# Designing a minibinder for a Holophagaceae lipoprotein

A methionine on a loop is the landmark of this site on the target, a lipoprotein from Holophagaceae. The site also takes in several strands and part of a helix.

Target sequence: MNLRKVLPPVCAVLVLGCVRDKPYAFDQPNLQVRATFPGEPRQAQYPEDTPFGPILWYSFAYTPPGRMDLNYRVDVGNLPPGTRGGDTTPAALATFQGFLAKRLGGTLERTDLPPARGPGFSYRIRTGAKSWVEGIVVLKRGRLHHAQATVDRADDPNLTTFLGSFAVD

Starting minibinder, 84 residues: MERYRIRARNGRYEVSRNGEPVREASSSSPIDVDVEALITEDGSFLRIRAGDQEIFFQFAPGVDPVETALRYLGLEDPEVEELR

A model of the two together, with the target as the first chain:
Amino acid sequence: MNLRKVLPPVCAVLVLGCVRDKPYAFDQPNLQVRATFPGEPRQAQYPEDTPFGPILWYSFAYTPPGRMDLNYRVDVGNLPPGTRGGDTTPAALATFQGFLAKRLGGTLERTDLPPARGPGFSYRIRTGAKSWVEGIVVLKRGRLHHAQATVDRADDPNLTTFLGSFAVD
Amino acid sequence: MERYRIRARNGRYEVSRNGEPVREASSSSPIDVDVEALITEDGSFLRIRAGDQEIFFQFAPGVDPVETALRYLGLEDPEVEELR
Repeated sequence: MNLRKVLPPVCAVLVLGCVRDKPYAFDQPNLQVRATFPGEPRQAQYPEDTPFGPILWYSFAYTPPGRMDLNYRVDVGNLPPGTRGGDTTPAALATFQGFLAKRLGGTLERTDLPPARGPGFSYRIRTGAKSWVEGIVVLKRGRLHHAQATVDRADDPNLTTFLGSFAVD
Repeated sequence: MERYRIRARNGRYEVSRNGEPVREASSSSPIDVDVEALITEDGSFLRIRAGDQEIFFQFAPGVDPVETALRYLGLEDPEVEELR
């Protein structure tokens, strides 16, 4: 009778346990980078052949559960000694831009960073109907600091938060 | 959309496509890794897991992420790689 009442669906109560990652305040003082990721990144160190020669990347990446086509990462790597320095900084940035464009299969829409943020650029590229890549590259003291996000729409709030929070000290 | 998986351990590796084994070989490296690859019309994605480390790559359409992963990890047959 009064105990048999139509109970609310139990599923509504359980939704809270499966919802989503929480923003993660990423700070690596030894690499002089900070960012807010949409979830806790995983760390790796790996070499990559580049037009500068091999670079050892210190990489921090977050991929949302079940979505290999979404990614947020910060990569930091030292340029080889012969390619760093102030007198070749524009050439180094152009070379890295070309490397990214080739890997992603298109032309980057590049915007130079304000002088206060140091030598670098932001970029955007649509890689498909539901594939957007945006990033920020900062070159300081022969070190590349690269934040990159792959999302399925250009106005993704996680993209805005991640790139807007990216800082190189 | 196709999903590949590479499992490497004990000097051997296995490649499966959408859950079906398609290659098994000895490797030049004893590394222990688990690789997932996703191929879409908009590009390819790799996730390489080794211990507690995870590496992510994204490539333009037309890049073979499986062969790229095998070469990157040193798992290819050395005799094939040396153009014998």

All structures and binding outcomes here are computed, not measured.

Binder Glu36 and Leu38 on strand 4, with Phe45 and Arg47 on strand 5, gather around that methionine, target Met68. Binder strand 6 runs across the target's strands, and the loop after it reaches target Arg103 and Leu104. Each trial mutates the parent, meaning the best design so far.

## The aromatic residues of strands 5 and 6

Q: In trial 1, is predicted binding better after F45Y, Q53D and Y72W?

A: No, it is far worse. In the parent, binder Phe45 rests against target Met68 and Asp69, while binder Gln53 and Tyr72 hydrogen-bond to the target backbone at Gln45 and Pro47, respectively. The variant adds a hydroxyl, a negative charge and a larger ring. It cannot be placed reliably, so the damaging mutation is unknown.

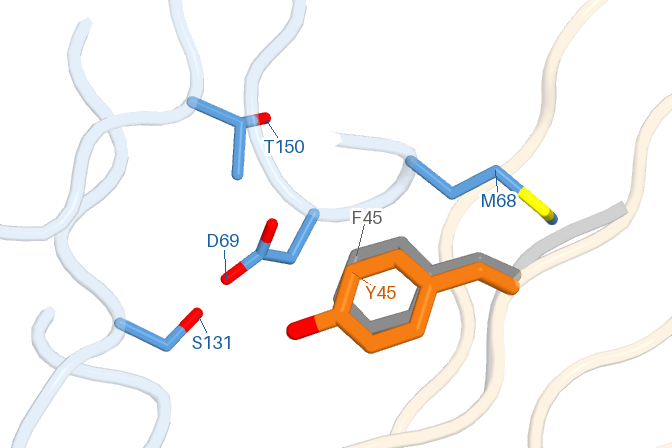
F45Y with target Met68 and Asp69; close-ups show the old side chain in gray, the new in orange and target residues in blue. Only one of the repeated predictions is pictured each time, with dashes for its possible hydrogen bonds; some don't hold up in repeat predictions, and the text doesn't count them.

Q: How does trial 2, with F45G, F56Y and F57I, stack up against the parent on predicted binding?

A: Far behind, with no dependable binding arrangement. Glycine removes the binder ring beside target Met68. On strand 6, Phe56, which lies against target Asn71, gains a hydroxyl, and Phe57, against target Tyr46, becomes a branched aliphatic residue. Losing two rings plausibly removes too much packing surface.

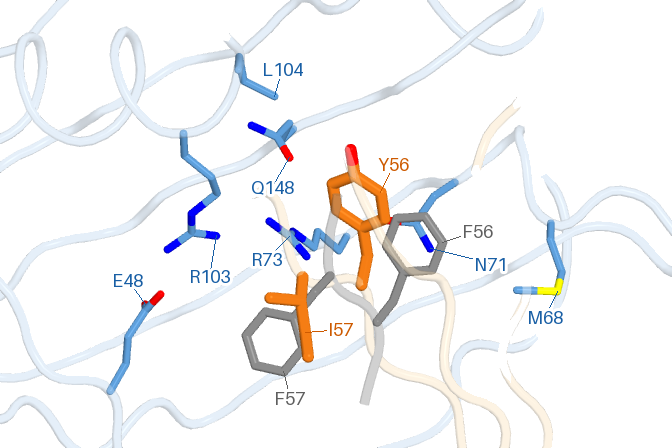
F56Y and F57I, overlaid on the parent's pose, with target Asn71, Arg73 and Arg103.

Q: Does trial 3, with L46Y, F57L and F59S, gain or lose predicted affinity?

A: It loses a great deal, and its placement is uncertain. The binder again gives up its ring against target Tyr46. In the parent, Leu46 and Phe59 only graze target Met68 and Arg103, respectively, so changing their size and polarity may instead disturb the binder's own packing.

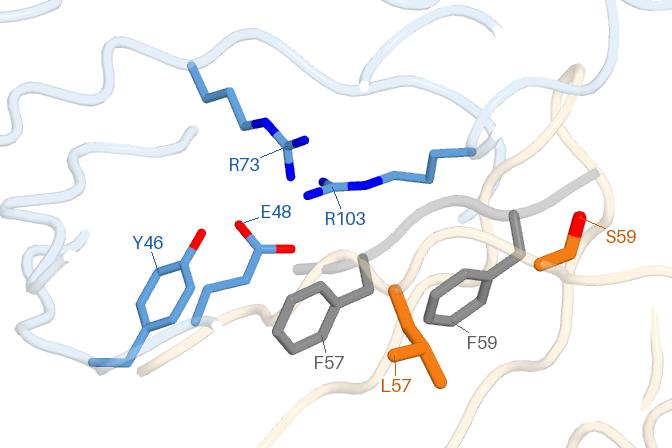
F57L and F59S, overlaid on the parent's pose, with target Tyr46 and Arg103.

## The rim and the length of strand 6

Q: Does trial 4, with E14V, D42N and Y72R, sacrifice binding strength?

A: No, predicted strength improves, and all three mutations carry forward. Binder loop residue 42 sheds its charge and sits against target Thr127 and Ser131 instead of Gly128 and Ser131. On the binder's helix, Arg72 gives up tyrosine's hydrogen bond and brushes target Tyr46, Pro47 and Glu48, whose negative charge may suit it. Binder position 14, on strand 2, makes no lasting contact. Elsewhere, binder Glu54 gains a backbone-to-backbone hydrogen bond with target Gln43, and binder Ile55 meets target Ala44. No single mutation can take the credit.

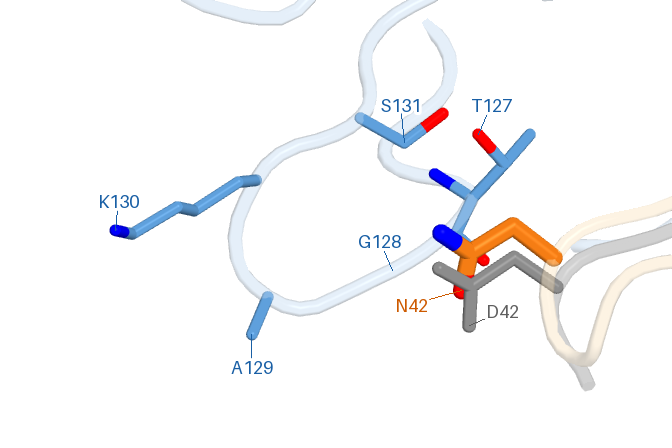
D42N with target Thr127, Gly128 and Ser131.

Q: In trial 5, is modelled binding better after Q53H, F56H and A60Y?

A: No, it is much worse. Binder His53 bonds to the target backbone at Gln43 instead of Gln45. Binder His56 gains a hydrogen bond to target Thr63 but leaves Asn71. Binder Tyr60 loses alanine's backbone bond to target Arg103 and its fit against Leu104, suggesting that a ring is too bulky there. Binder Phe45 also slips off target Met68.

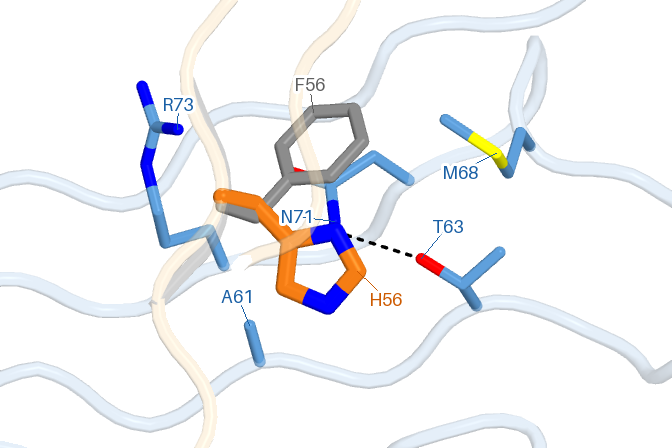
F56H with target Ala61, Thr63, Asn71 and Arg73.

Q: How does trial 6, with S16T, I55A and F57H, compare with the parent on predicted binding?

A: It comes out ahead and becomes the parent. Binder His57 keeps a ring against target Tyr46 and adds a hydrogen bond to target Arg103, which phenylalanine's side chain cannot form. The smaller Ala55 still meets Tyr46 but releases target Ala44, and binder Thr16 has no steady contact. Binder Gln58 gains a hydrogen bond to target Asn71, although binder Arg72 now approaches the like-charged Arg103. The added bonds may explain the gain, but no mutation is tested alone.

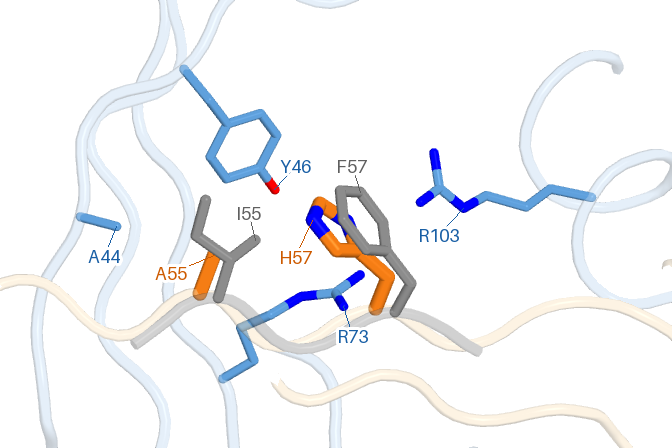
F57H and I55A with target Ala44, Tyr46 and Arg103.

## The methionine cluster and its neighbors

Q: Does trial 7, with R47S, E54H and F59W, gain or lose computed affinity?

A: It loses heavily, and no trustworthy complex emerges. In the parent, binder Arg47 lies along target Met68 and hydrogen-bonds to Thr63, binder Glu54 meets target Arg42, and binder Phe59 now presses on target Arg103. Serine's short reach, the lost negative charge or tryptophan's bulk could each contribute.

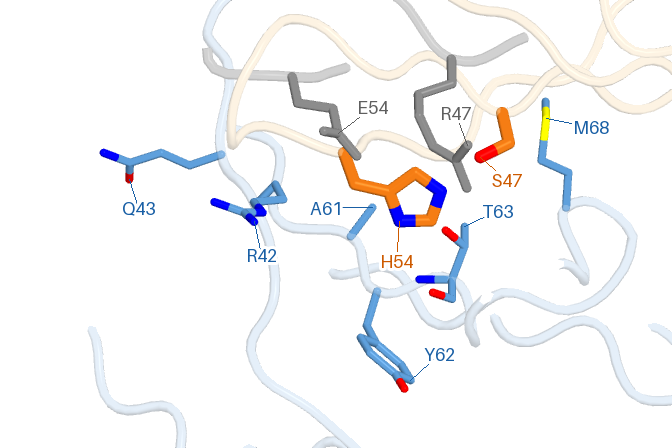
E54H and R47S, overlaid on the parent's pose, with target Arg42, Thr63 and Met68.

Q: Does trial 8, with R3Q, F45W and F59L, sacrifice binding strength?

A: Yes, the predicted loss is large, and the variant's position is unresolved. Binder Arg3, on strand 1, only skims target Gly66 in the parent. The likelier causes are enlarging binder Phe45 against target Met68 and Asp69, or removing the ring beside target Arg103.

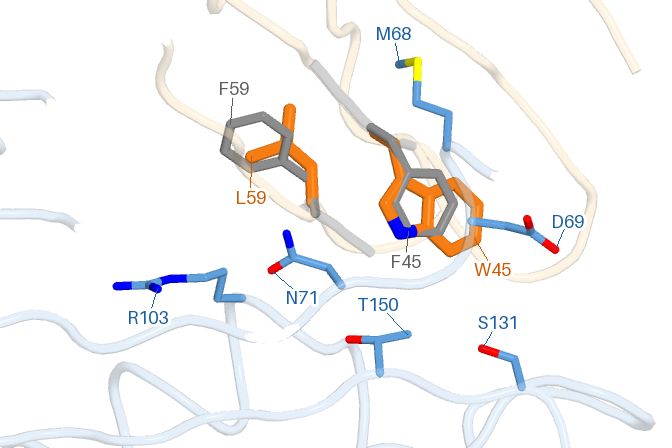
F45W and F59L with target Met68, Asp69 and Arg103.

Q: In trial 9, is binding expected to be better after L38V, N42A and E54L?

A: No, far worse, with no reliable fit. Valine shortens a binder side chain that touches target Met68, and alanine removes the amide beside target Thr127 and Ser131. Leucine replaces an acid next to target Arg42, probably a poorer match for that positive charge.

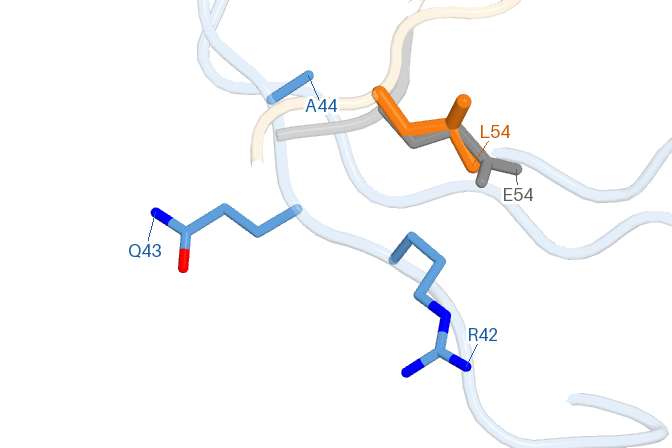
E54L with target Arg42, Gln43 and Ala44.

## Strand 6 and the adjoining strand

Q: Where does trial 10, with A55M, Q58H and F59D, stand against the parent on modelled binding?

A: Far behind. Binder Met55 still meets target Tyr46, and binder Asp59 forms a salt bridge with target Arg103 in place of ring packing. Binder His58 retains target Leu104 and a bond to Thr150, but loses the hydrogen bonds to Asn71 and Arg103. Binder Arg47 also releases target Thr63, and binder Phe56 leaves target Met68. The salt bridge apparently cannot repay these losses.

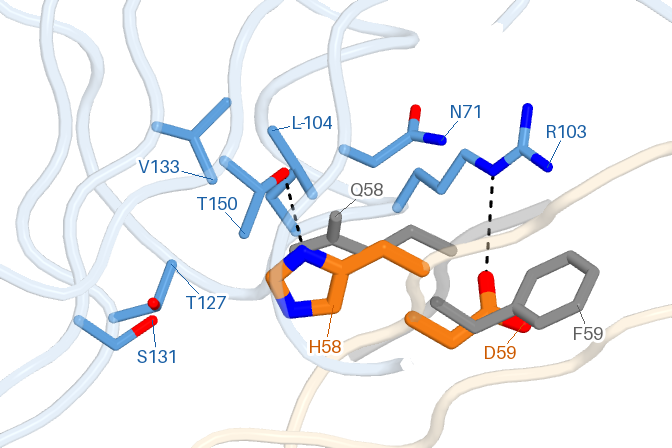
Q58H and F59D with target Asn71, Arg103, Leu104 and Thr150.

Q: Does trial 11, with F45L, R47E and Q53D, gain or lose predicted affinity?

A: It loses a great deal, and its contacts cannot be assigned with confidence. Beside target Met68, the binder loses a ring and reverses a charge. Aspartate also shortens the binder side chain that reaches the backbone of target Gln45. Added negative charge may be unwelcome near the target loop carrying Asp69.

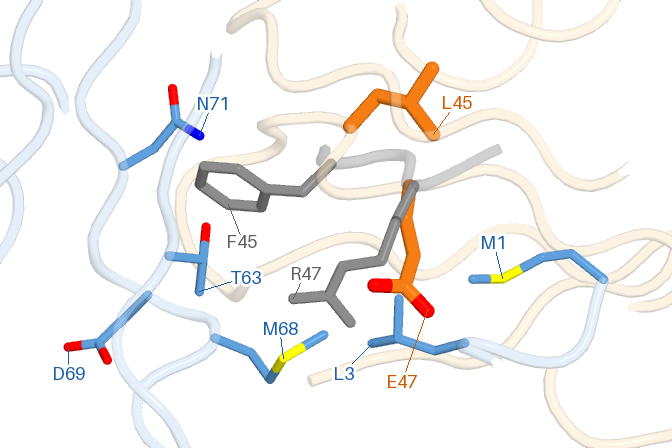
R47E and F45L with target Thr63, Met68 and Asp69.

Q: Does trial 12, with N42A, Q53L and F56K, sacrifice binding strength?

A: Yes, predicted strength falls sharply, leaving no credible pose. Binder Phe56 spans target Thr63, Met68 and Asn71 in the parent, and its backbone bonds to Arg73. Lysine would trade that broad ring for a positive charge near an arginine. The other mutations remove amides facing target Ser131 and Gln45.

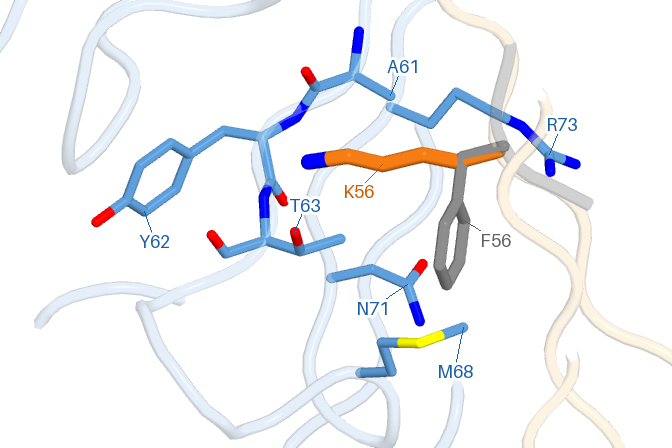
F56K, overlaid on the parent's pose, with target Thr63, Met68, Asn71 and Arg73.

Q: In trial 13, is predicted binding better after R47N, D52L and F56Y?

A: It is about unchanged, so the parent stays. Binder Asn47 loses the bond to target Thr63 and only brushes Met68, while binder loop residue 52 still just grazes target Gln43. Binder Tyr56 keeps target Asn71 and Arg73 and adds a hydrogen bond to the Met68 backbone. Binder Glu54 gains a salt bridge with target Arg42, but binder positions 58 to 60 lose contacts. Gains and losses seem to cancel. Since tyrosine is tolerated here, F45G and F57I become likelier culprits in trial 2.

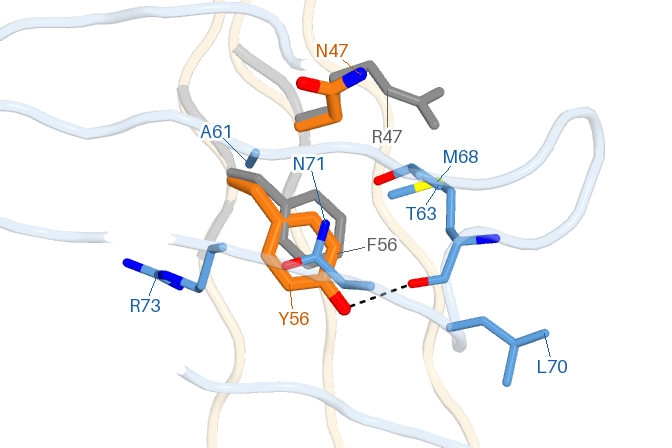
F56Y and R47N with target Thr63, Met68, Asn71 and Arg73.

Q: How does trial 14, with R47Y, E54I and Q58E, stack up against the parent on computed binding?

A: Far behind, without a dependable placement. The parent's Gln58 hydrogen-bonds to target Asn71 and Thr150 beside Leu104. Glutamate has a similar shape, but lacks the amide donor and may bury a charge. The binder's partners for target Met68 and Arg42 change too, so the cause remains uncertain.

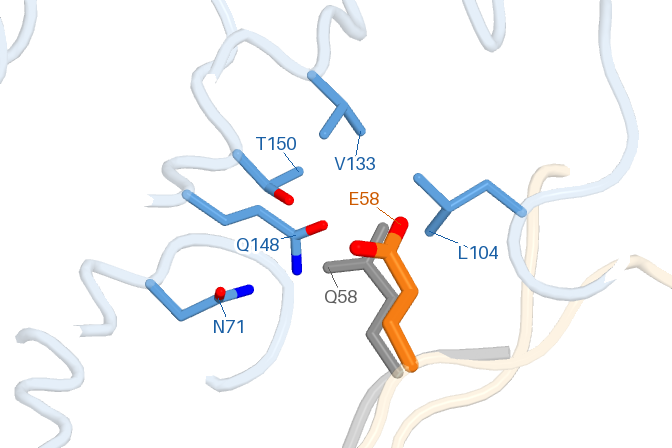
Q58E, overlaid on the parent's pose, with target Asn71, Leu104 and Thr150.

## From the methionine loop to the target helix

Q: Does trial 15, with F45I, F56L and R72Q, gain or lose modelled affinity?

A: It loses heavily and cannot be positioned with confidence. Both binder rings touching target Met68 become aliphatic, and glutamine removes the charge behind the salt bridge that the parent's Arg72 makes with target Glu48. Hydrophobicity alone may not replace a flat ring, though the lost charge could matter too.

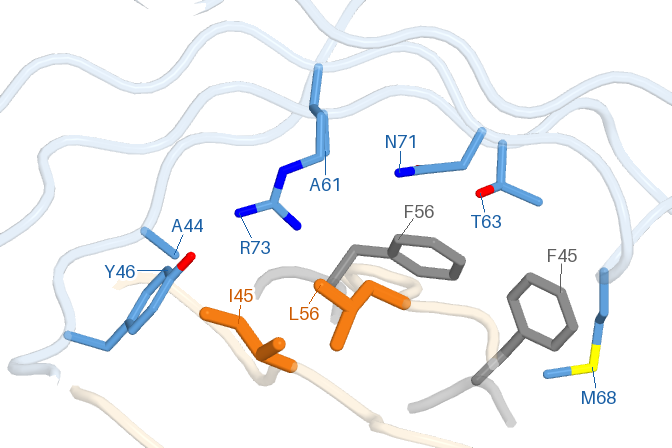
F56L and F45I with target Thr63, Met68 and Asn71.

Q: Does trial 16, with L38K, L46D and A60N, sacrifice binding strength?

A: Yes, by a wide predicted margin, and the bound geometry is unclear. Two binder leucines, one against target Met68 and one scarcely touching it, become charged, which could upset either interface or fold. Asparagine may also crowd the spot where binder Ala60 meets target Arg103 and Leu104.

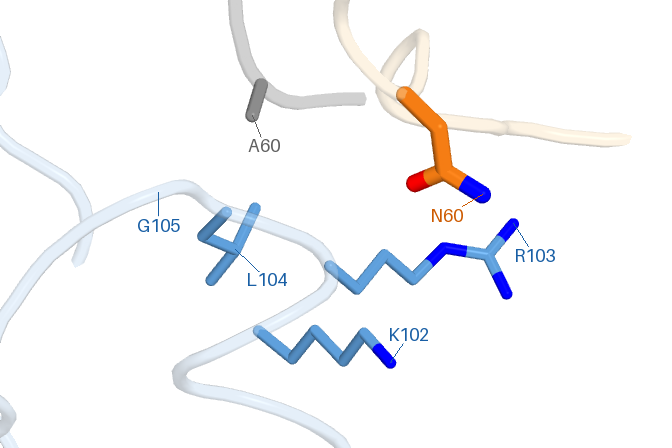
A60N, overlaid on the parent's pose, with target Arg103 and Leu104.

Q: In trial 17, is computed binding better after L38M, R47K and Q58R?

A: No, it is much worse. Binder Met38 touches target Met68 and Asp69, but binder Lys47 hardly reaches Met68 and binder Phe45 leaves it. The longer Arg58 hydrogen-bonds to target Thr127 and Ser131 instead of Asn71 and Thr150. Binder Phe56 and Ala60 lose packing too, suggesting that the new contacts come at the expense of overall fit.

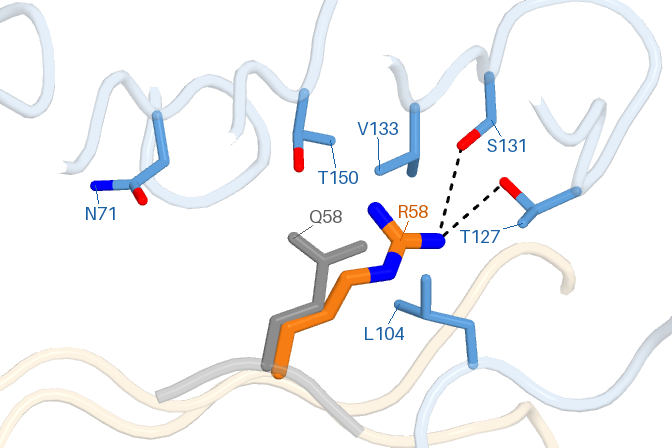
Q58R with target Asn71, Thr127, Ser131 and Thr150.

Q: How does trial 18, with E36R, A55G and R72F, compare with the parent on predicted binding?

A: It falls behind. Binder Arg36 lies against target Met68 as glutamate does, but binder Gly55 lacks the methyl group that meets target Tyr46. Binder Phe72 forfeits the salt bridge with target Glu48 and merely skims Pro47. These losses seem to outweigh a new salt bridge between binder Glu54 and target Arg42.

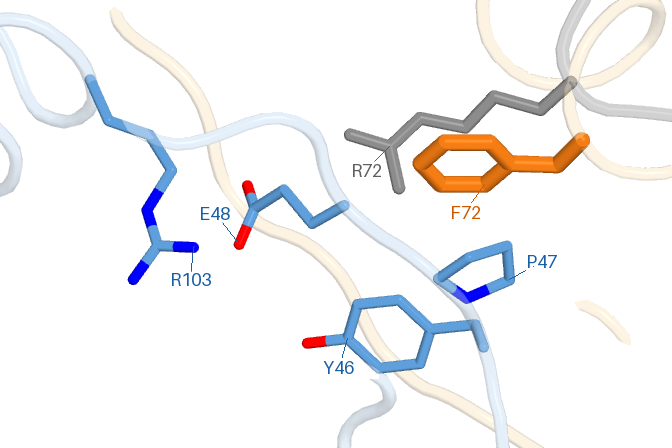
R72F with target Tyr46, Pro47, Glu48 and Arg103.

## The whole interface

The best design comes from trial 6. It carries E14V, S16T, D42N, I55A, F57H and Y72R, has a confidently modelled interface, and is predicted to bind far better than the start.

Final sequence: MERYRIRARNGRYVVTRNGEPVREASSSSPIDVDVEALITENGSFLRIRAGDQEAFHQFAPGVDPVETALRRLGLEDPEVEELR

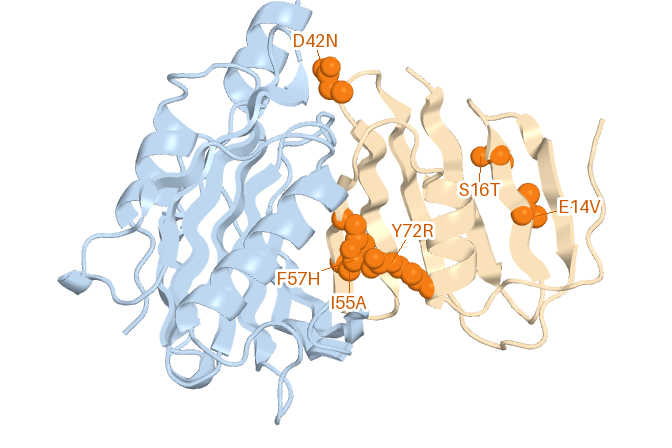
The final complex, with the target in pale blue, the binder in pale orange and side chains that differ from the start as orange spheres.

The predictions favor surrounding target Met68 with binder Leu38, Phe45 and a ring at 56, either phenylalanine or, in one tolerated combination, tyrosine. Binder Arg47 contributes but appears replaceable. Along strand 6, they favor Gln53 for bonding to the target backbone, Glu54 beside target Arg42, alanine at 55, and His57 linking target Tyr46 and Arg103. Beyond these, they prefer neutral Gln58 for target Asn71 and Thr150, then Phe59 and a small Ala60 against the target helix. At the rim, they favor binder Asn42, and Arg72 near target Glu48.

The predictions disfavor replacing binder Phe45, putting aliphatic residues in place of the interface rings, charging position 58 or enlarging position 60. Because every trial combines mutations, these preferences are inferences, but a new hydrogen bond or salt bridge repeatedly fails to improve predicted binding when established packing is lost with it.